# Recognizing a phage head-tail adaptor with a minibinder

The binding site on this phage head-tail adaptor poses a problem of mixed chemistry. Hydrophobic side chains lie among charges of both signs and exposed backbone groups, so a partner must cover nonpolar surface while compensating the polar groups it takes away from water.

Target sequence: MPFYKQGITDIPTYNDGKFRLFEICQTKTTNVIDYLKDTGKDIWFEELSISDRLKFEAEDRKKKITYKIRIPQIKEITSLNVVKIGNIYHKVYNTYHFTNKNGYKQTDLTLELYPRARLEEEINDKN

Starting minibinder, 91 residues: SNLVRFRISVNKSLEEIKKAMKKIIDKIKKKFKKLTLKEIAKLLRKEIKKELKEDGKTKIVVEVRRDPDDPNKVDIEVFLDDGSLLFAWSN

Structure prediction before any mutation:
């Protein structure tokens, strides 16, 4: 078996795009409204294939899966997060945290369309 | 390419590394539009050595990226040696 050196060339490269990370927050009023708080973080990702099975399962639940992506592991990302890719907002549908074959920690995110995005700075203008 | 990457070992806690990265970037970010990615990476490495002392216990990887469509957009990411993300910054 050949000898492998773990060096800088073995580190995963995330070059397919980047997203802006948001957090879903709620107003404290009697009419609770969800809004997005910008975390200020851009994260680069690798784009992955979406299986037909995943699409069918999500469509049965009236969810539209938009992307499956791979990023450096970030355990803080949950289904309470939204990511902006280009001009489109996507809610985190599923997370999968794992270690790859070379020992690097990664996270796979499955994303769904989030059409009703309301930003934190828009809340007072609409009420 | 639109990515430059380097590895460095420092003797600081993870929280100290995050604070130092923010401090360093705030100090040098106005120079980024005048510099190549390789020059930004060299400057970052120099400032990290100065602030955090290169001492071998905590291994990090620093990646610097420039948006190919906007030369003023620079992204800096810091990873632990297990590949998990420690710090991210973008202008």
């Amino acid at each position: 078996m050949p000898f492998y050196k773990q060096g800088i060339t073995d580190i995963p490269t995330y070059n397919d795009g980047k997203f802006r990370l948001f957090e879903i927050c709620q107003t404290k009023t009697t009419n609770v409204i969800d809004y997005l708080k910008d975390t200020g973080k851009d994260i680069w990702f690798e784009e992955l294939s979406i299986s037909d099975r995943l699409k069918f399962e999500a469509e049965d639940r009236k969810k539209k899966i938009t992307y499956k992506i791979r990023i450096p592991q970030i355990k803080e990302i949950t289904s309470l997060n939204v990511v902006k890719i280009g001009n489109i907002y996507h809610k985190v549908y599923n997370t999968y945290h794992f270690t790859n074959k070379n020992g690097y920690k990664q996270t796979d995110l499955t994303l769904e369309l989030y059409p009703r995005a309301r930003l934190e700075e828009e809340i007072n203008d609409k009420n | 390419s639109n990515l430059v990457r380097f590895r460095i070992s420092v003797n600081k806690s993870l929280e100290e590394i995050k604070k130092a990265m923010k401090k360093i970037i705030d100090k040098i970010k106005k120079k980024f539009k005048k510099l190549t990615l390789k020059e930004i990476a060299k400057l970052l490495r120099k400032e990290i050595k100065k602030e955090l002392k290169e001492d071998g216990k905590t291994k990090i990887v620093v990646e610097v990226r420039r948006d190919p469509d906007d030369p003023n957009k620079v992204d800096i990411e810091v990873f632990l040696d297990d590949g998990s993300l420690l710090f991210a910054w973008s202008n």

All structures and binding effects here are computed rather than measured. Each step is compared with the current lead, the best design so far, which is initially the starting minibinder. Changes always refer to binder residues, and their partners are identified as the target's.

## Step 1: p.Arg5Lys

p.Arg5Lys yields a binder predicted to grip the target about as firmly as the current lead. On strand 1, Arg5 packs against target Ile8 and Ile11 and hydrogen-bonds to target Thr13 and the backbone of Ile8 and Pro12. Lysine only grazes this region, suggesting that the retained positive charge matters more than those bonds. Arginine stays.

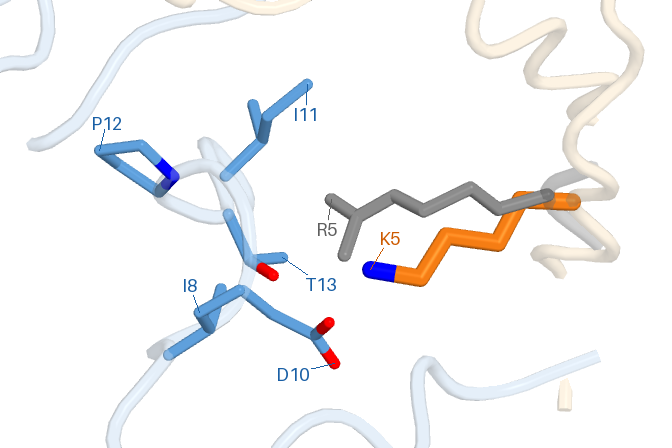
p.Arg5Lys, with the old side chain gray, the new one orange, and target Ile8, Asp10, Ile11, Pro12 and Thr13 blue. Each close-up shows one of several predicted models, with close polar atoms joined by dashes; the description keeps to bonds found in a majority of the models.

## Step 2: p.Arg65Leu/p.Asp82Met

The computed binding call for p.Arg65Leu/p.Asp82Met is a large loss. Arg65, on strand 2, hydrogen-bonds to the target's Asn15 and Tyr14 backbone, while loop residue Asp82 forms a salt bridge with target Lys105. Nonpolar side chains cannot reproduce these interactions, but the variant cannot be placed reliably, and neither change is isolated.

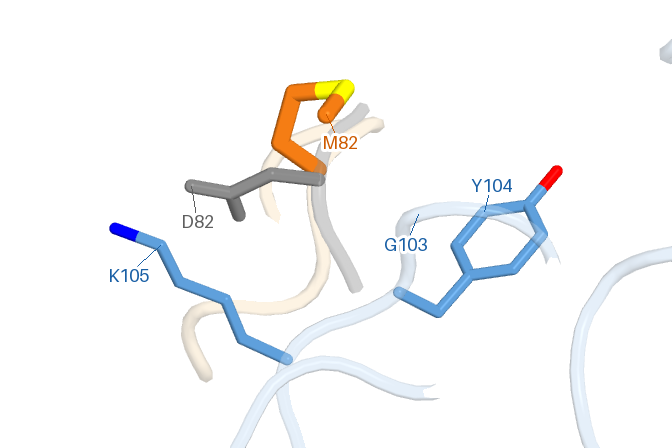
p.Asp82Met laid onto the earlier pose, beside target Gly103, Tyr104 and Lys105.

## Step 3: p.Leu85Phe

In predicted binding, the p.Leu85Phe variant is greatly improved. Loop residue Leu85 rests on target Pro72 and Ile74. Phenylalanine keeps the Ile74 contact, reaches target Ile43 and forms a backbone hydrogen bond with target Gln73. The larger ring probably fills this hydrophobic patch better, outweighing the contacts Arg5 loses with target Ile8. This becomes the current lead.

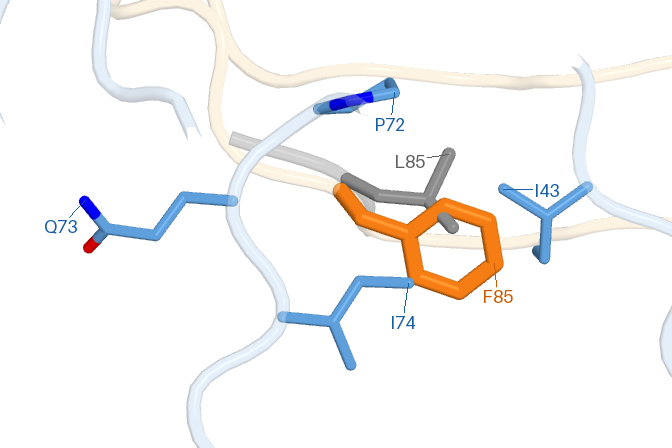
p.Leu85Phe with target Ile43, Pro72, Gln73 and Ile74.

## Step 4: p.Glu77Met/p.Ala88Ser

With p.Glu77Met/p.Ala88Ser, the binder is expected to bind better. On strand 3, Glu77 contacts target Trp44 and hydrogen-bonds to its backbone; methionine instead lies against target Ile43 and Pro72. On strand 4, serine turns the marginal contact of Ala88 into a hydrogen bond with the target's Asp42 backbone. Either the nonpolar packing or the new bond could explain the gain, and both changes are carried forward.

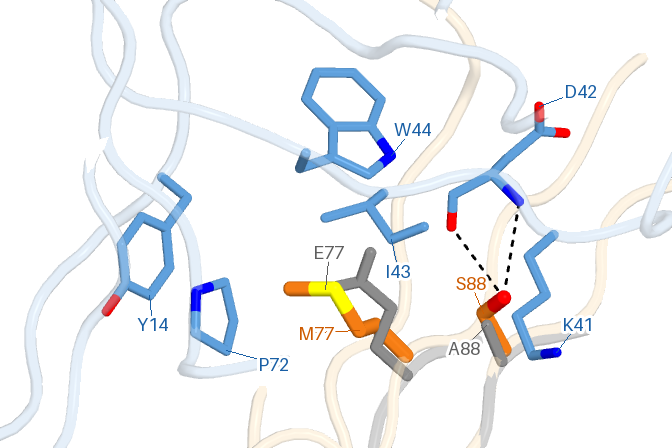
p.Glu77Met/p.Ala88Ser with target residues including Asp42, Ile43, Trp44 and Pro72.

## Step 5: p.Arg5Gln/p.Arg65Val/p.Pro68Ile/p.Phe85Val

The model indicates that p.Arg5Gln/p.Arg65Val/p.Pro68Ile/p.Phe85Val greatly weakens the interface. The changes remove hydrogen-bonding arginines, replace the loop proline beside target Trp44, and shrink the side chain covering target Ile43 and Ile74. No dependable arrangement emerges, so the loss cannot be apportioned.

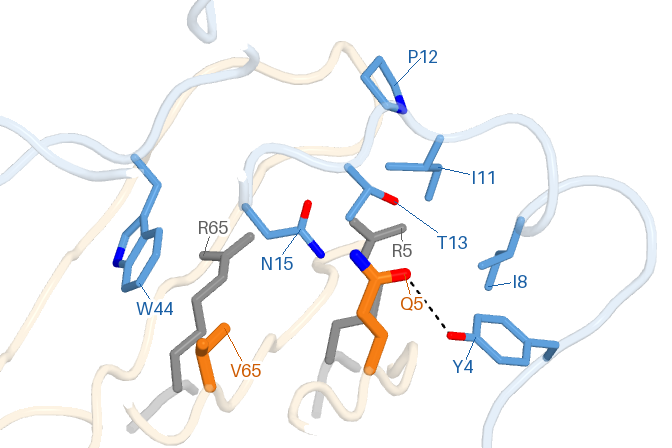
p.Arg5Gln/p.Arg65Val with target residues including Ile11, Thr13, Asn15 and Trp44.

## Step 6: p.Arg5Leu/p.Gly83Val

p.Arg5Leu/p.Gly83Val yields a binder predicted to grip far less firmly. Leucine lacks the charge and hydrogen-bond donors that Arg5 presents near target Thr13. Valine may crowd the loop where Gly83 skims target Tyr104 and Lys105. Both explanations are tentative because the binding geometry is uncertain.

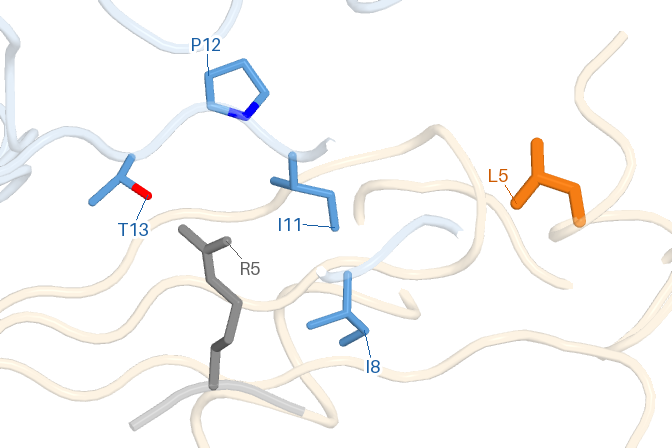
p.Arg5Leu laid onto the earlier pose, beside target Ile8, Ile11, Pro12 and Thr13.

## Step 7: p.Arg7Met

The prediction for p.Arg7Met is a large loss of binding. On strand 1, Arg7 only brushes target Gly7, Ile8, Ile11 and Tyr104, and methionine finds no lasting partner. Yet the binder shifts: Arg5 loses its bonds to the target's Ile11 and Pro12 backbone, and binder Leu37 meets target Pro2 and Phe3. The light contacts of Arg7 do not explain so large an effect.

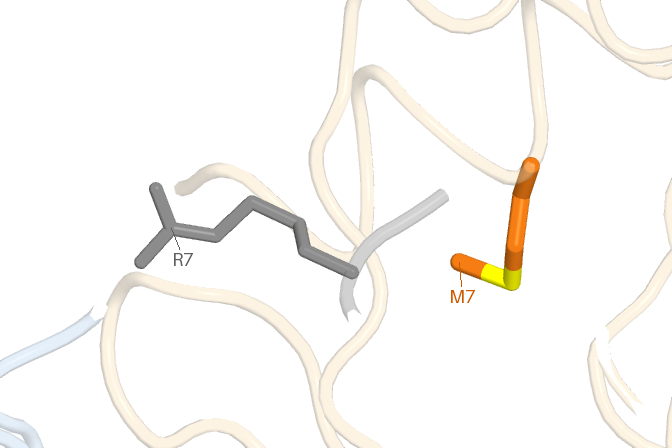
p.Arg7Met, with the old binder laid onto the new pose and no target residue near enough to draw.

## Step 8: p.Pro68Leu

In modelled binding, the p.Pro68Leu variant is essentially unchanged. Proline leans on target Trp44, whereas leucine makes no persistent contact, so this packing appears dispensable. The current lead keeps proline.

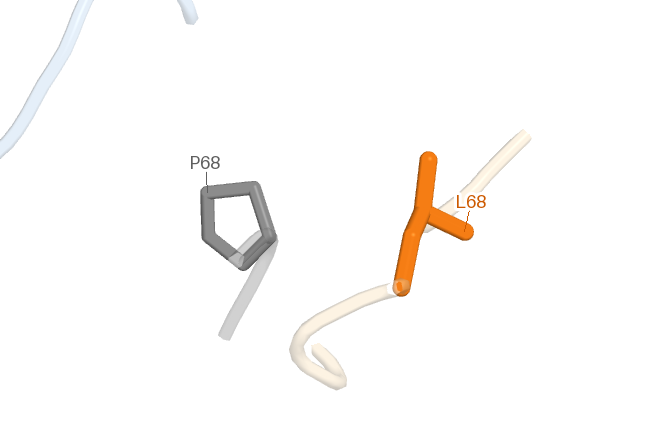
p.Pro68Leu, with the old binder laid onto the new pose and no target residue in drawing range.

## Step 9: p.Ser88Thr

As for p.Ser88Thr, the binder is predicted to bind about as well as before. Threonine preserves the hydrogen bond to the target's Asp42 backbone and adds packing against target Lys41. Either small hydroxyl side chain seems adequate, and serine stays.

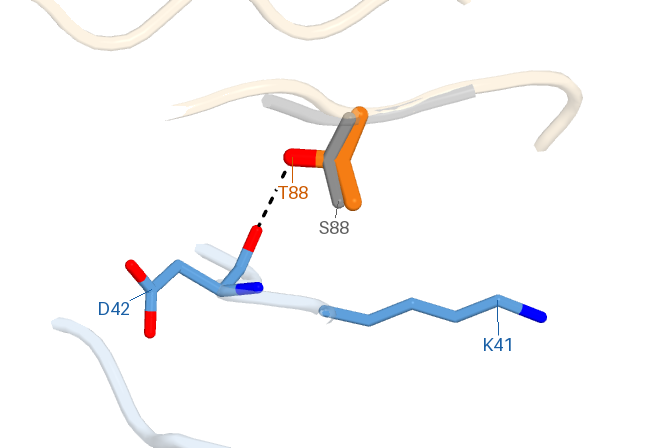
p.Ser88Thr with target Lys41 and Asp42.

## Step 10: p.Arg5Glu

According to the model, p.Arg5Glu weakens the interface. Glutamate gives up the hydrogen bonds to target Ile11, Pro12 and Thr13 and makes only glancing contacts. Since lysine also loses those bonds but is tolerated, charge reversal is the likelier cause.

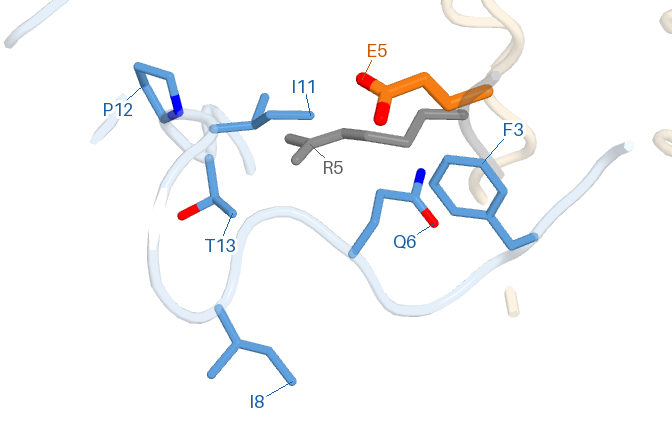
p.Arg5Glu with target Phe3, Gln6, Ile8, Ile11, Pro12 and Thr13.

## Step 11: p.Leu3Tyr/p.Asp82Val

p.Leu3Tyr/p.Asp82Val gives a much looser predicted grip. On strand 1, tyrosine settles against target Asn15, which leucine scarcely reaches. Val82 keeps the backbone bond with target Lys105 and meets target Gly103 and Tyr104, but forfeits the salt bridge. Added packing may be poor compensation for that ion pair, although the tyrosine could also be responsible.

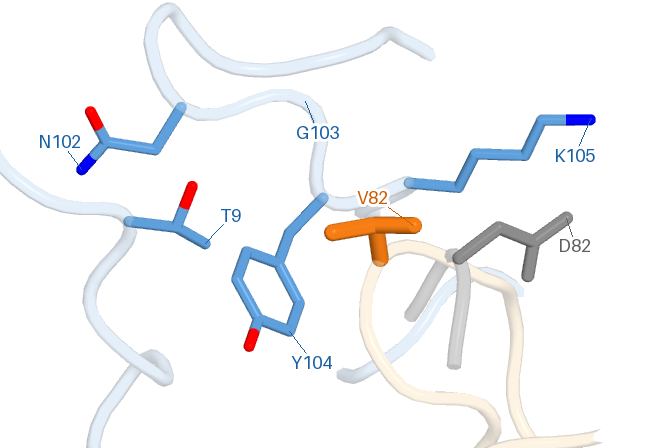
p.Asp82Val with target Thr9, Asn102, Gly103, Tyr104 and Lys105.

## Step 12: p.Ser1Asn/p.Asp75Lys

The computed verdict on p.Ser1Asn/p.Asp75Lys is a loss of binding. Position 1 has no stable target contact in either form. On strand 3, Asp75 forms a salt bridge with target Lys18, despite lying near target Asp42. Lysine still touches target Trp44 but sets a positive charge beside Lys18, making repulsion a plausible cause.

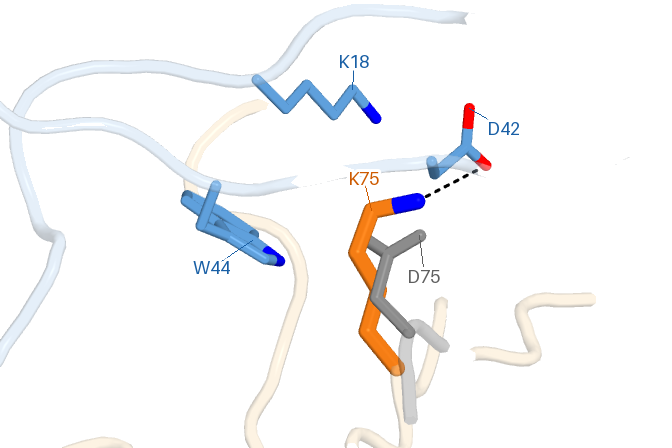
p.Asp75Lys with target Lys18, Asp42 and Trp44.

## Step 13: p.Gly83Ala/p.Ser90Gly

Predicted binding is impaired in the p.Gly83Ala/p.Ser90Gly variant. Alanine adds packing against target Ile11 and Tyr104, but neighboring binder Asp82 loses its salt bridge. On strand 4, glycine removes the hydrogen bond from Ser90 to target Asp42. The polar losses may outweigh the added packing.

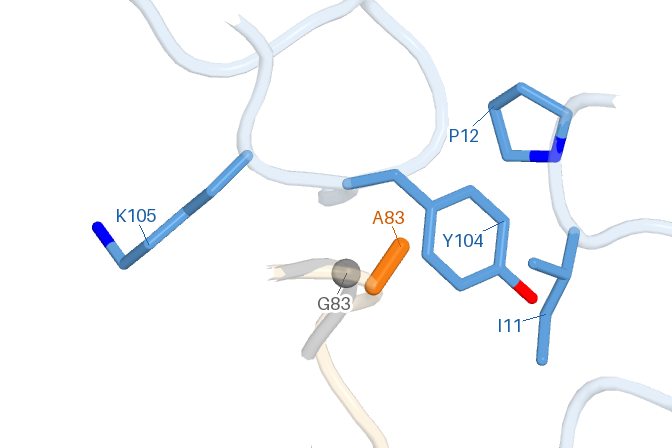
p.Gly83Ala with target Ile11, Pro12, Tyr104 and Lys105.

## Step 14: p.Pro68Gln

With p.Pro68Gln, expected binding ends up about where it was. Glutamine, like leucine, lets go of target Trp44. Tolerance of both polar and nonpolar replacements suggests a permissive loop position. The change is not adopted.

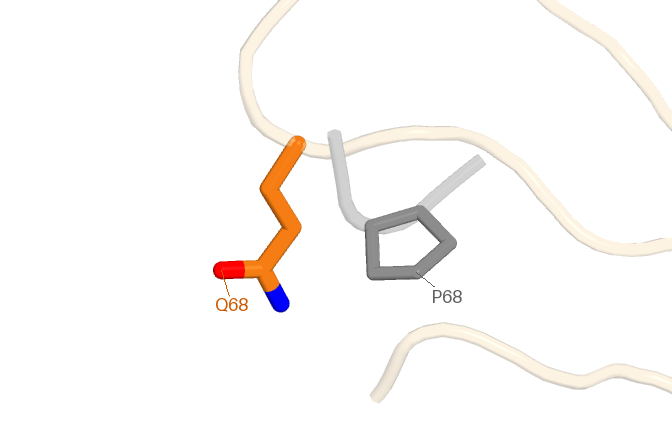
p.Pro68Gln, with the old binder laid onto the new pose and no target residue close enough to show.

## Step 15: p.Asp82Trp

The model finds that p.Asp82Trp weakens the interface. Tryptophan retains both the packing and the backbone bond with target Lys105 but cannot form the salt bridge. This isolated change suggests that the carboxylate contributes, consistent with the combined changes that place methionine or valine here.

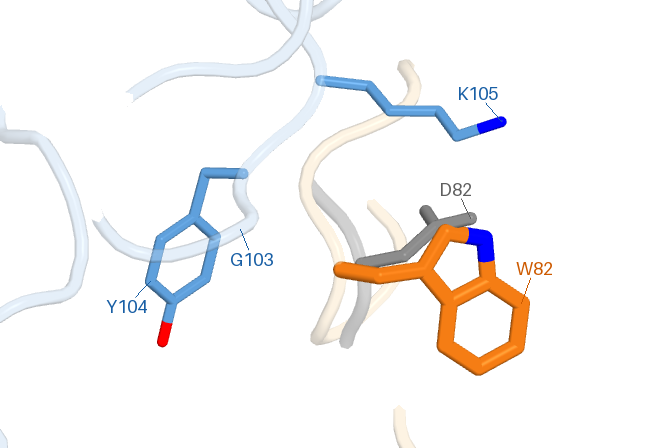
p.Asp82Trp with target Gly103, Tyr104 and Lys105.

## Step 16: p.Ser1Thr/p.Arg5Trp/p.Asp81Thr/p.Phe85Met

p.Ser1Thr/p.Arg5Trp/p.Asp81Thr/p.Phe85Met yields a binder expected to hold the target far less firmly. Both threonines lie at the fringe of the interface. Tryptophan sacrifices the charge and hydrogen bonds of Arg5, while Met85 retains most of phenylalanine's contacts, though not target Lys41. Position 5 is a reasonable suspect, but its share cannot be separated.

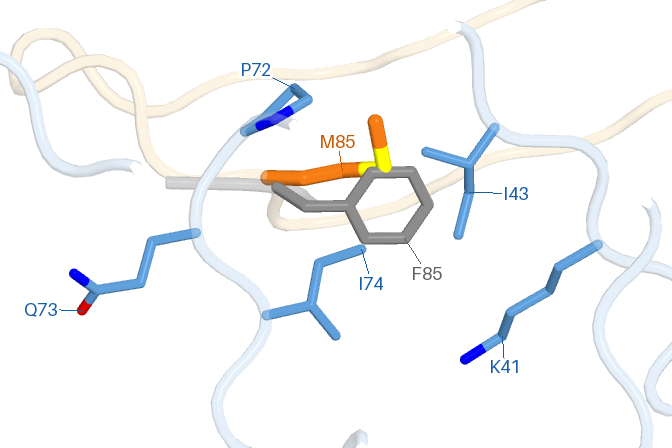
p.Phe85Met with target Lys41, Ile43, Pro72, Gln73 and Ile74.

## Step 17: p.Phe6Trp/p.Arg7Glu/p.Arg65Leu/p.Asp75Ile

The modelled call for p.Phe6Trp/p.Arg7Glu/p.Arg65Leu/p.Asp75Ile is a large loss of binding. The changes enlarge a strand 1 residue that hardly meets target Ile8, reverse the charge at sensitive position 7, and remove polar partners of target Asn15 and Lys18. Without a trustworthy pose, the cause remains unresolved.

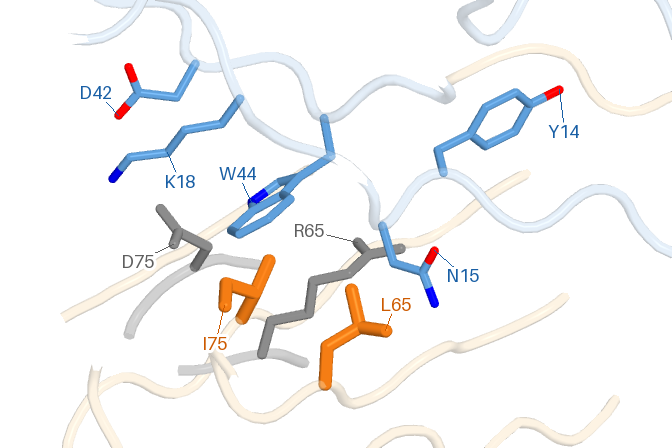
p.Arg65Leu/p.Asp75Ile with target Tyr14, Asn15, Lys18, Asp42 and Trp44.

## Step 18: p.Lys22Glu/p.Lys34Gly/p.Asp75Val/p.Phe79Leu

In computed binding, the p.Lys22Glu/p.Lys34Gly/p.Asp75Val/p.Phe79Leu variant is improved. Val75 keeps the packing against target Lys18 and Trp44, giving up a salt bridge but removing a like charge near target Asp42. Binder Asp67 now engages target Lys18, although binder Lys73 also comes close. Leu79 contacts target Pro72, whereas Phe79 contacts target Ile11.

Relief of repulsion may contribute, but no change is isolated. Even positions 22, in helix 1, and 34, in a loop, alter the net charge despite making no sustained contact. All four changes enter the current lead.

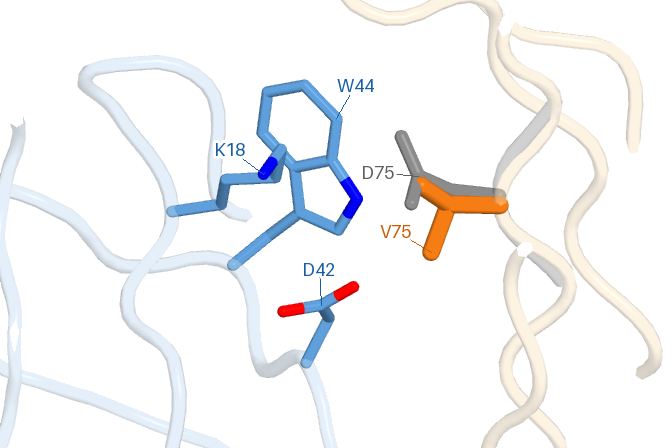
p.Asp75Val with target Lys18, Asp42 and Trp44.

## Step 19: p.Arg7Thr/p.Met77Ile/p.Ser84Gln/p.Ser88Glu

In the model, p.Arg7Thr/p.Met77Ile/p.Ser84Gln/p.Ser88Glu severely weakens the interface. Thr7 loses packing against target Gly7 and Ile8, and branched Ile77 loses methionine's reach across target Ile43, Trp44 and Pro72. Glu88 replaces a hydrogen bond with a like charge beside target Asp42. Loop residue Gln84 gains packing against target Lys105, apparently too little to compensate.

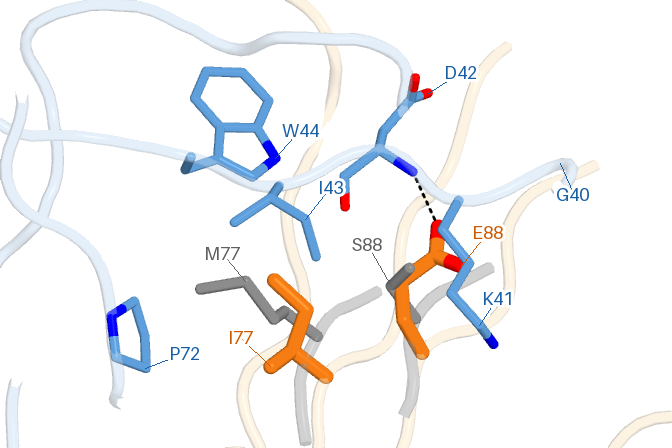
p.Met77Ile/p.Ser88Glu with target residues including Asp42, Ile43, Trp44 and Pro72.

## What this target asks of a binder

The best design comes from step 18 and is predicted to bind far better than the start. It carries p.Lys22Glu/p.Lys34Gly/p.Asp75Val/p.Glu77Met/p.Phe79Leu/p.Leu85Phe/p.Ala88Ser.

Final sequence: SNLVRFRISVNKSLEEIKKAMEKIIDKIKKKFKGLTLKEIAKLLRKEIKKELKEDGKTKIVVEVRRDPDDPNKVVIMVLLDDGSFLFSWSN

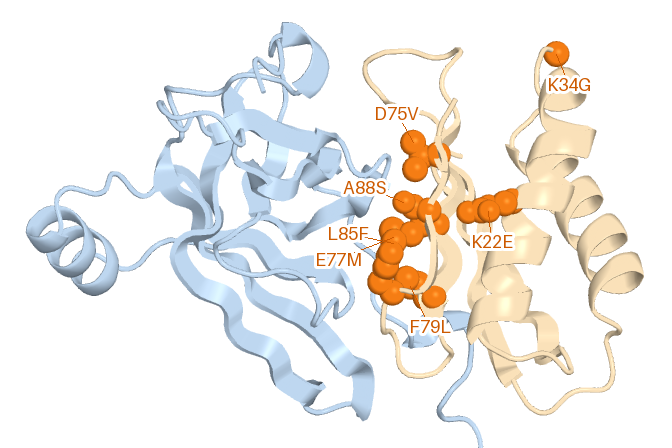
The final complex, with the target pale blue, the binder pale orange and side chains that differ from the start as orange spheres.

The predictions favor a hydrophobic center over target Ile43, Trp44, Pro72 and Ile74. Binder Phe85 has the clearest support, while Met77, Val75 and Leu79 are supported only in combination with other changes.

Around that center, they favor a positive side chain at binder position 5, arginine at 7, and aspartate at 82 beside target Lys105, although the final model shows backbone bonding and packing there without the salt bridge. Small hydroxyl side chains at 88 and 90 appear to suit target Asp42, and Arg65 supplies hydrogen bonds to target Tyr14 and Asn15, though none of these groups is removed on its own. Binder position 68 tolerates variation.

The predictions disfavor a negative charge at binder position 5 and nonpolar replacements at 7 or 82. With less certainty, they also argue against enlarging binder Gly83 and against placing an acid at 88 beside target Asp42 or a base at 75 beside target Lys18.